The target is a universal stress family protein from Rhodobacterales, possibly a single domain of it: MYKNILVPVAVDHGPHLGEVLGVARAVRAEGGTITVLTVAEAIPPYVSQYLPEGQDAKARDMIREELEGEFQDSPDVEVRVVTGHAGMTIVDFAKTHGVDCIVMHSHRPGLQDYFLGSTAARVVRHAPCSVHVVR

The starting binder is a nanobody: QVQLQESGGGLVQPGGSLRLSCAASGRISRDSVPSWFRQAPGKEREFVATALGGGIVKFYADSVQGRFTVSRDNAKNTVYLQMNSLKPEDTAVYYCAISQYDDDGEPYDYWGQGTQVTVSS

The site combines target loop residues (Val11, Asp12, Glu41 to Pro44, Leu51) with helical ones, including Tyr46, Val47, Tyr50 and several from Gln55 to Glu66. Numbering runs sequentially along each chain, not by an antibody scheme. All structures and effects on binding here are computed, not measured. Each step makes substitutions in the reference, the best binder so far, and they are carried forward only if it improves.

What comes of alanine in place of Gly53, arginine in place of Tyr101 and glycine in place of Asp103?

Prediction: The set is computed to be favorable and becomes the reference. In CDR3, Tyr101 lies against target His85, whereas Arg101 forms a salt bridge with target Glu41 and rests on Pro44. CDR2 position 53 gives up its backbone hydrogen bond to that glutamate, and position 103 stays clear of the target. Charge pairing plausibly helps, but the binder also repositions, so credit is uncertain.

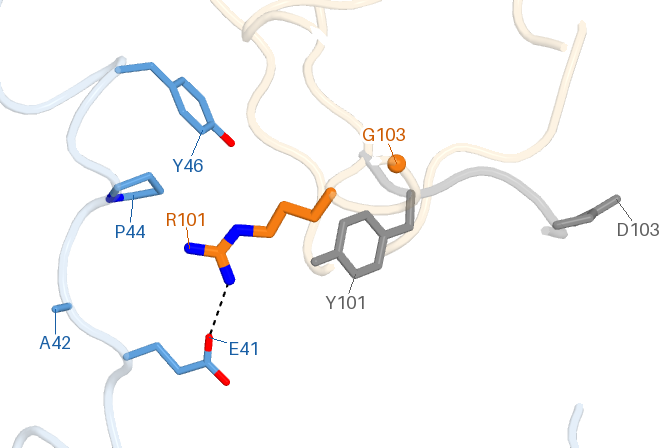
Arg101 and Gly103 near target Glu41, Ala42 and Pro44, with the old binder laid onto the new pose (old side chains gray, new orange, target blue). In every panel, a dashed line is a polar contact in that particular model; a bond that most other predictions lack is treated as absent in the text.

How does the binder fare with tyrosine in place of Phe59 and arginine in place of Pro107?

Prediction: The pair is computed to be strongly unfavorable. In CDR2, Phe59 nestles among target Ile43, Leu51, Gln55, Lys58, Ala59 and Met62; tyrosine retains just Leu51. Its hydroxyl may fit poorly in this largely nonpolar pocket. Arg101's CDR3 neighbor at 107 also loosens its hold on target Tyr46.

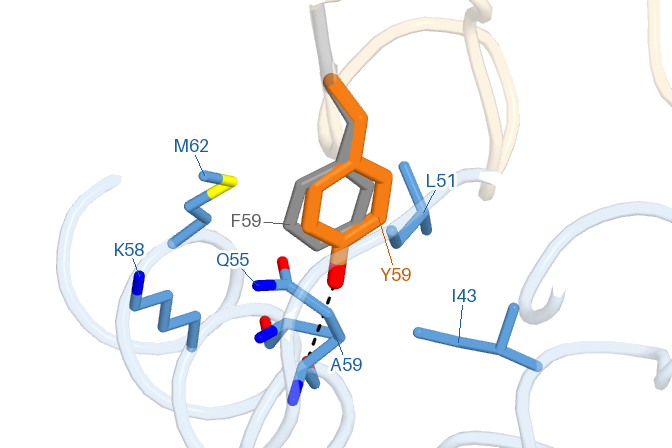
Tyrosine in place of Phe59, with target Ile43, Leu51 and Met62.

What about asparagine in place of Asp31 and aspartate in place of Pro34, both in CDR1?

Prediction: This step is computed to be favorable, giving a new reference. Asp31 has no lasting contact, but Asn31 hydrogen-bonds to target Glu41. A neutral amide can donate a bond where a carboxylate would be repelled, a likely contribution. Position 34 stays off the target.

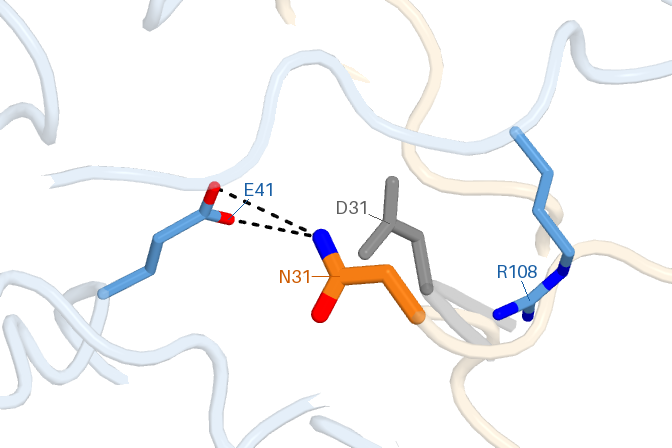
Asparagine in place of Asp31, with target Glu41 and Arg108.

What follows from lysine in place of Arg27, leucine in place of Arg30 and tyrosine in place of Arg101?

Prediction: The computed effect is unfavorable. Tyr101 touches target Glu41 but lacks arginine's salt bridge and its hydrogen bond to the target Ala42 backbone. Leu30 still meets target Asp12, and position 27 loses only a marginal contact. Losing the charge pair probably outweighs removing Arg30's positive charge from beside target Arg108.

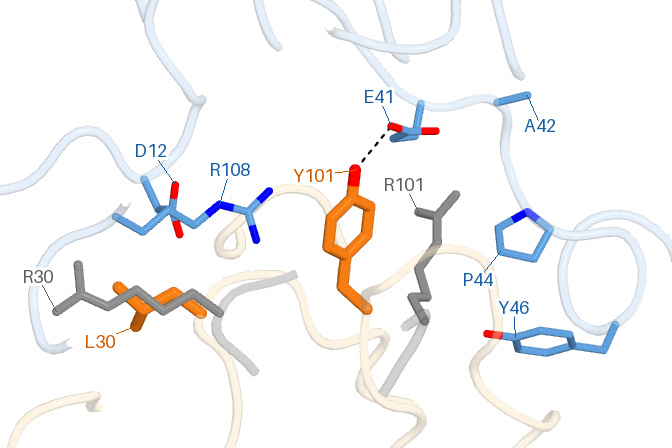
Leu30 and Tyr101 replacing arginines, with target Asp12, Glu41 and Arg108.

And leucine in place of Ala53, valine in place of Pro107 and methionine in place of Tyr108?

Prediction: These are computed to be highly unfavorable. Leu53 presses against target Val11, Ala59 and Ile63, where alanine hardly reaches, but positions 107 and 108 both leave target Tyr46 and the binder moves. Extra bulk may displace it, or the lost aromatic contact may matter more.

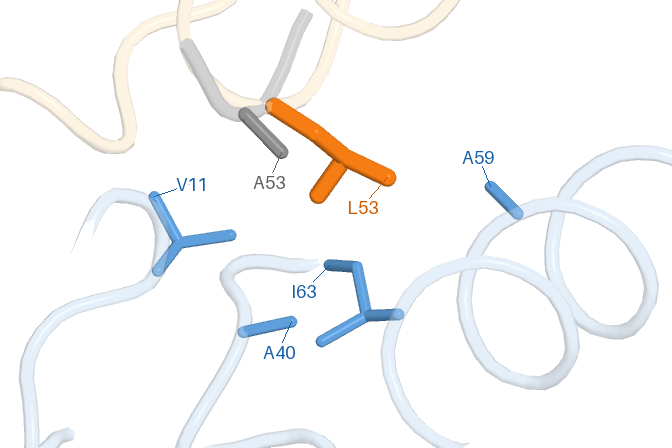
Leucine in place of Ala53, with target Val11, Ala59 and Ile63.

What happens with glycine in place of Arg30, isoleucine in place of Val33 and leucine in place of Ile56?

Prediction: The combination is computed to be unfavorable. In CDR2, Ile56 covers target Val11, Ile63 and Glu66; leucine keeps Glu66 alone, suggesting that branching near the backbone fits better. Gly30 scarcely reaches target Asp12, and Ile33 trades target Tyr46 for Pro44 and Val47.

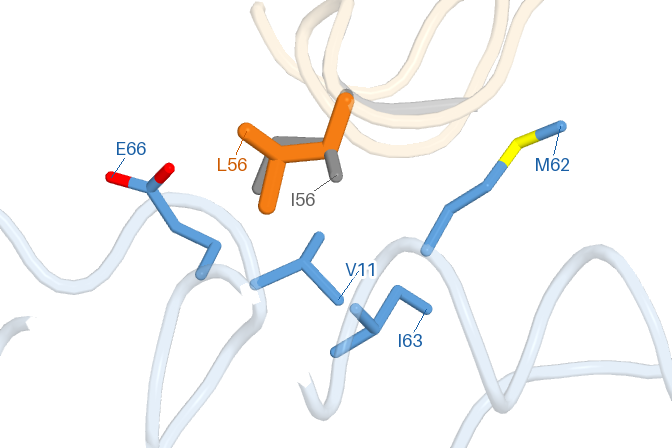
Leucine in place of Ile56, with target Val11, Ile63 and Glu66.

What is the effect of threonine in place of Lys58 and tyrosine in place of Arg101?

Prediction: It is computed to be unfavorable. Either residue at binder position 58 merely grazes target Met62. Tyr101 stays on target Pro44 but drops the bonds to Glu41 and Ala42, and binder Asn31 loses its hydrogen bond, making position 101 the likelier cause.

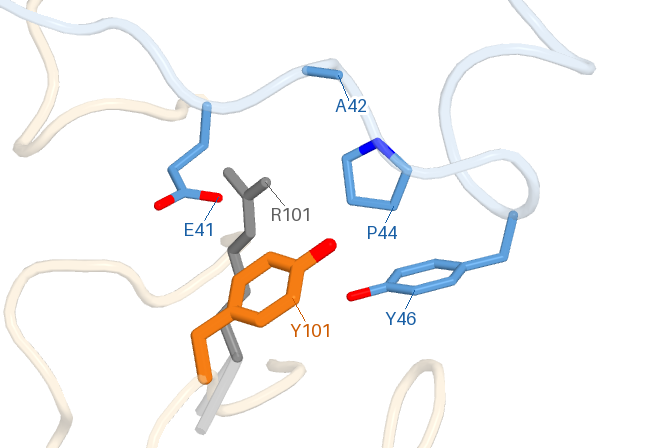
Tyrosine in place of Arg101, with target Glu41, Ala42 and Pro44.

How about serine in place of Ala53, asparagine in place of Val57 and lysine in place of Arg101?

Prediction: The result is computed to be severely unfavorable, and the binder cannot be placed reliably. In the reference, CDR2's Val57 sits against target Ala59, Met62 and Ile63. A polar amide may suit that greasy surface badly, but there are no new contacts to confirm this.

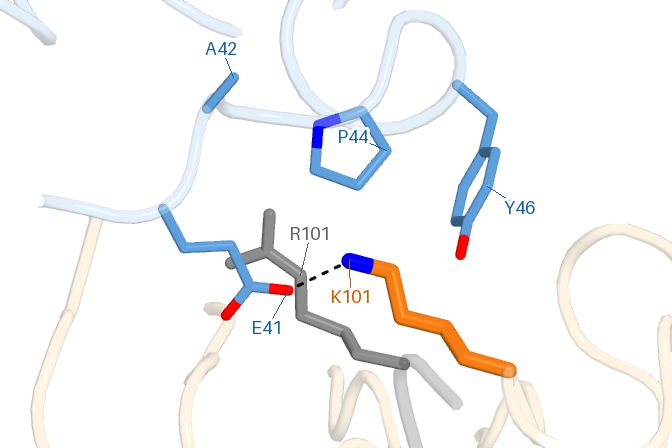
Lysine in place of Arg101, with target Glu41, Ala42 and Pro44.

What do alanine in place of Val57, tyrosine in place of Phe59 and histidine in place of Arg101 do?

Prediction: Together they are computed to be very unfavorable, again without a trustworthy pose. Alanine offers the target helix less nonpolar surface, tyrosine adds a hydroxyl, and histidine is shorter than arginine and mostly uncharged. Any of these could contribute.

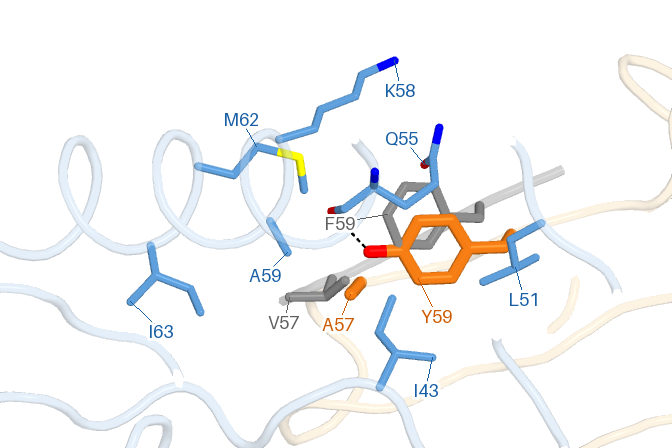
Tyr59 and Ala57 replacing phenylalanine and valine, with target Ile43, Leu51, Met62 and Ile63.

What results from proline in place of Val33, lysine in place of Arg101 and lysine in place of Glu106?

Prediction: The step is computed to be roughly neutral, so the reference stands. Lys101 preserves the salt bridge to target Glu41, though its Ala42 and Pro44 contacts and binder Asn31's hydrogen bond disappear. Pro33 keeps target Tyr46 and adds Val47; Lys106 makes no lasting contact. Positive charge seems to be the main requirement at 101.

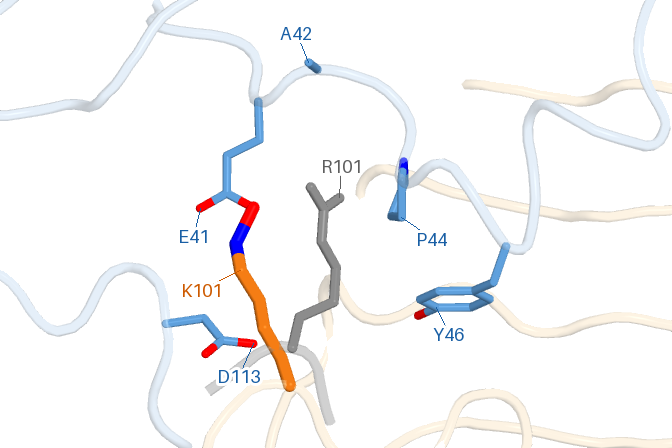
Lysine in place of Arg101, with target Glu41, Pro44 and Asp113.

What about isoleucine in place of Val33, tyrosine in place of Ser99 and leucine in place of Pro107?

Prediction: This set is computed to be unfavorable. All three positions leave target Tyr46, with Ile33 and Tyr99 moving toward Pro44, and Ser99's hydrogen bond goes. The binder resettles, drawing Phe59 away from target Ile43, Lys58 and Met62. The larger side chains may crowd this region.

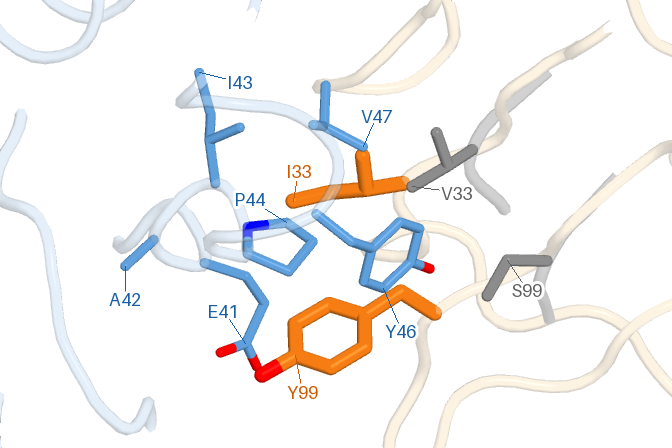
Ile33 and Tyr99 replacing valine and serine, with target Pro44 and Tyr46.

How do threonine in place of Arg27, tryptophan in place of Phe59 and aspartate in place of Gly105 fare?

Prediction: They are computed to be unfavorable. Trp59 keeps much of phenylalanine's pocket but exchanges target Ile43 for Pro52, while binder Phe47 loses target Leu51. The bigger ring may not seat as deeply. Positions 27 and 105 have little contact before or after.

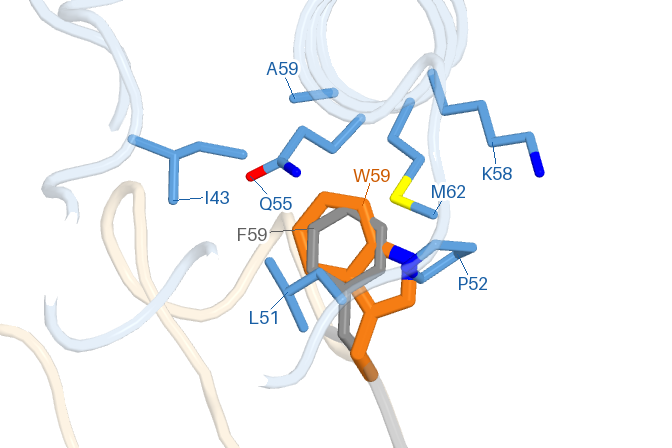
Tryptophan in place of Phe59, with target Ile43, Leu51 and Pro52.

What comes of proline in place of Ser99, threonine in place of Pro107 and phenylalanine in place of Tyr108?

Prediction: The change is computed to be unfavorable. Pro99 and Phe108 remain against target Tyr46, but proline cannot supply serine's hydrogen bond, and Thr107 only brushes the ring. Binder Arg101 also loses its salt bridge, perhaps because CDR3 is reshaped.

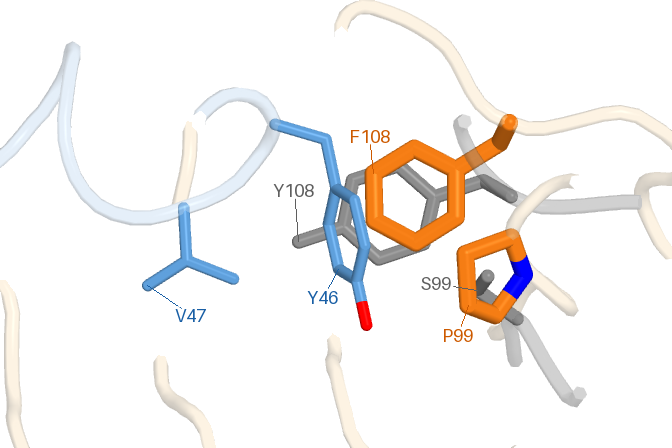
Pro99 and Phe108 replacing serine and tyrosine, with target Tyr46 and Val47.

And glutamine in place of Leu52, threonine in place of Ala53 and tyrosine in place of Phe59?

Prediction: The computed outcome is strongly unfavorable. Gln52 gains target Ile43 and Thr53 settles against target Val11 and Ile63, but the binder shifts, leaving Tyr59 with target Leu51 and Pro52. Once more, tyrosine appears to fit the pocket poorly.

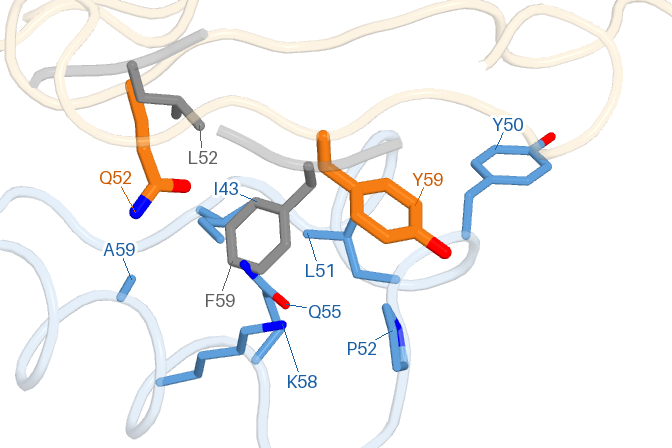
Tyr59 and Gln52 replacing phenylalanine and leucine, with target Ile43, Leu51 and Pro52.

What follows from lysine in place of Arg30 and methionine in place of Arg101?

Prediction: The pair is computed to be unfavorable. Lys30 remains beside target Asp12. Met101 still lies on target Pro44 but forms no bonds to Glu41 or Ala42, suggesting that length without charge is insufficient.

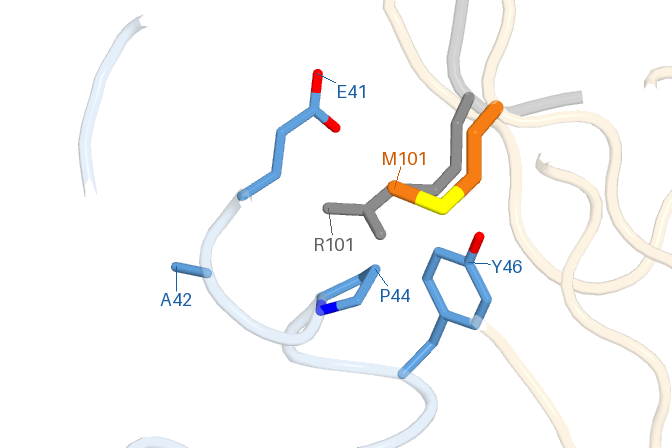
Methionine in place of Arg101, with target Glu41, Ala42 and Pro44.

What happens with phenylalanine in place of Gly54, valine in place of Ile56 and glutamate in place of Pro107?

Prediction: This trio is computed to be favorable and becomes the reference. In CDR2, Phe54 reaches target Val11 and Asp12, which glycine leaves untouched. Val56, branched like isoleucine, keeps target Val11, Ile63 and Glu66. The added ring may explain the gain, which comes despite weaker contact between position 107 and target Tyr46.

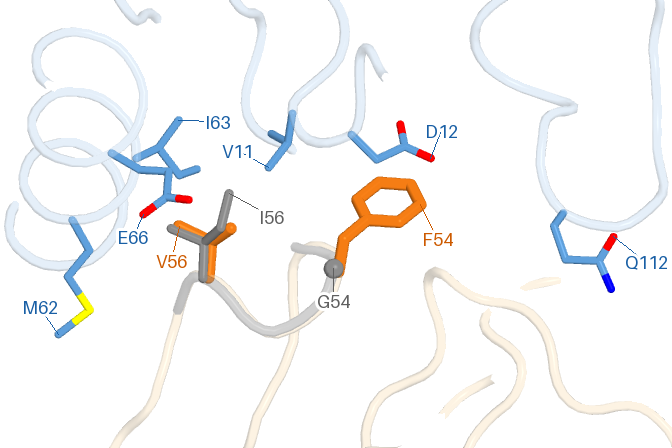
Val56 and Phe54 replacing isoleucine and glycine, with target Val11, Asp12, Ile63 and Glu66.

What is the effect of histidine in place of Phe59 and tyrosine in place of Gly105?

Prediction: It is computed to be markedly unfavorable. His59 hydrogen-bonds to the target Tyr50 backbone but abandons most of the pocket. Tyr105, where glycine skims target Tyr46, bonds to the target Val9 backbone. The binder moves, breaking Arg30's salt bridge to target Asp12, and the new bonds apparently cannot compensate.

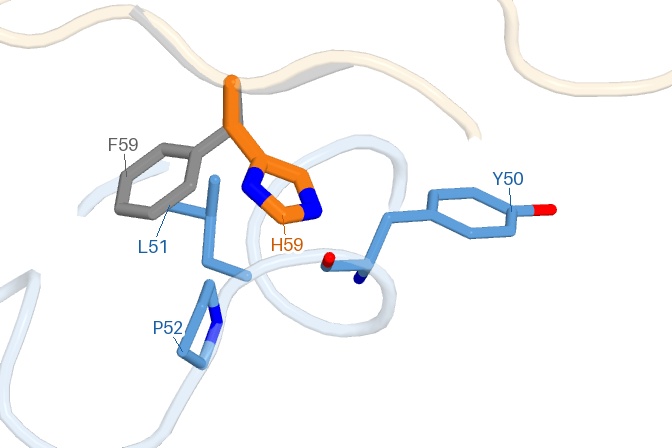
Histidine in place of Phe59, with target Tyr50, Leu51 and Pro52 and the old binder laid onto the new pose.

The best design carries Asn31, Asp34, Ala53, Phe54, Val56, Arg101, Gly103 and Glu107. It has a confidently modelled interface and is predicted to bind far better than the start: QVQLQESGGGLVQPGGSLRLSCAASGRISRNSVDSWFRQAPGKEREFVATALAFGVVKFYADSVQGRFTVSRDNAKNTVYLQMNSLKPEDTAVYYCAISQRDGDGEEYDYWGQGTQVTVSS

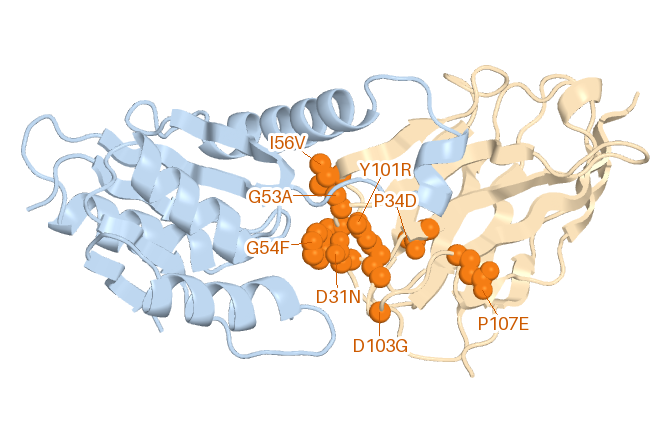
The final complex, target pale blue and binder pale orange, with side chains that differ from the start as orange spheres.

For this target, the predictions favor nonpolar CDR2 side chains: phenylalanine at 59 among target Ile43, Leu51 and Met62, valine at 57, valine or isoleucine at 56, and phenylalanine at 54 over target Val11. They favor arginine or lysine at 101 facing target Glu41, with Asn31 as a helpful but dispensable partner, and Arg30 near target Asp12. Binder Ser99 and Tyr108 hold target Tyr46, while framework Phe37 and Phe47 cover target Tyr50. They disfavor polar or larger rings at 59, neutral residues at 101, replacing Ser99, and going beyond alanine at 53, although each of these was tried only alongside other substitutions.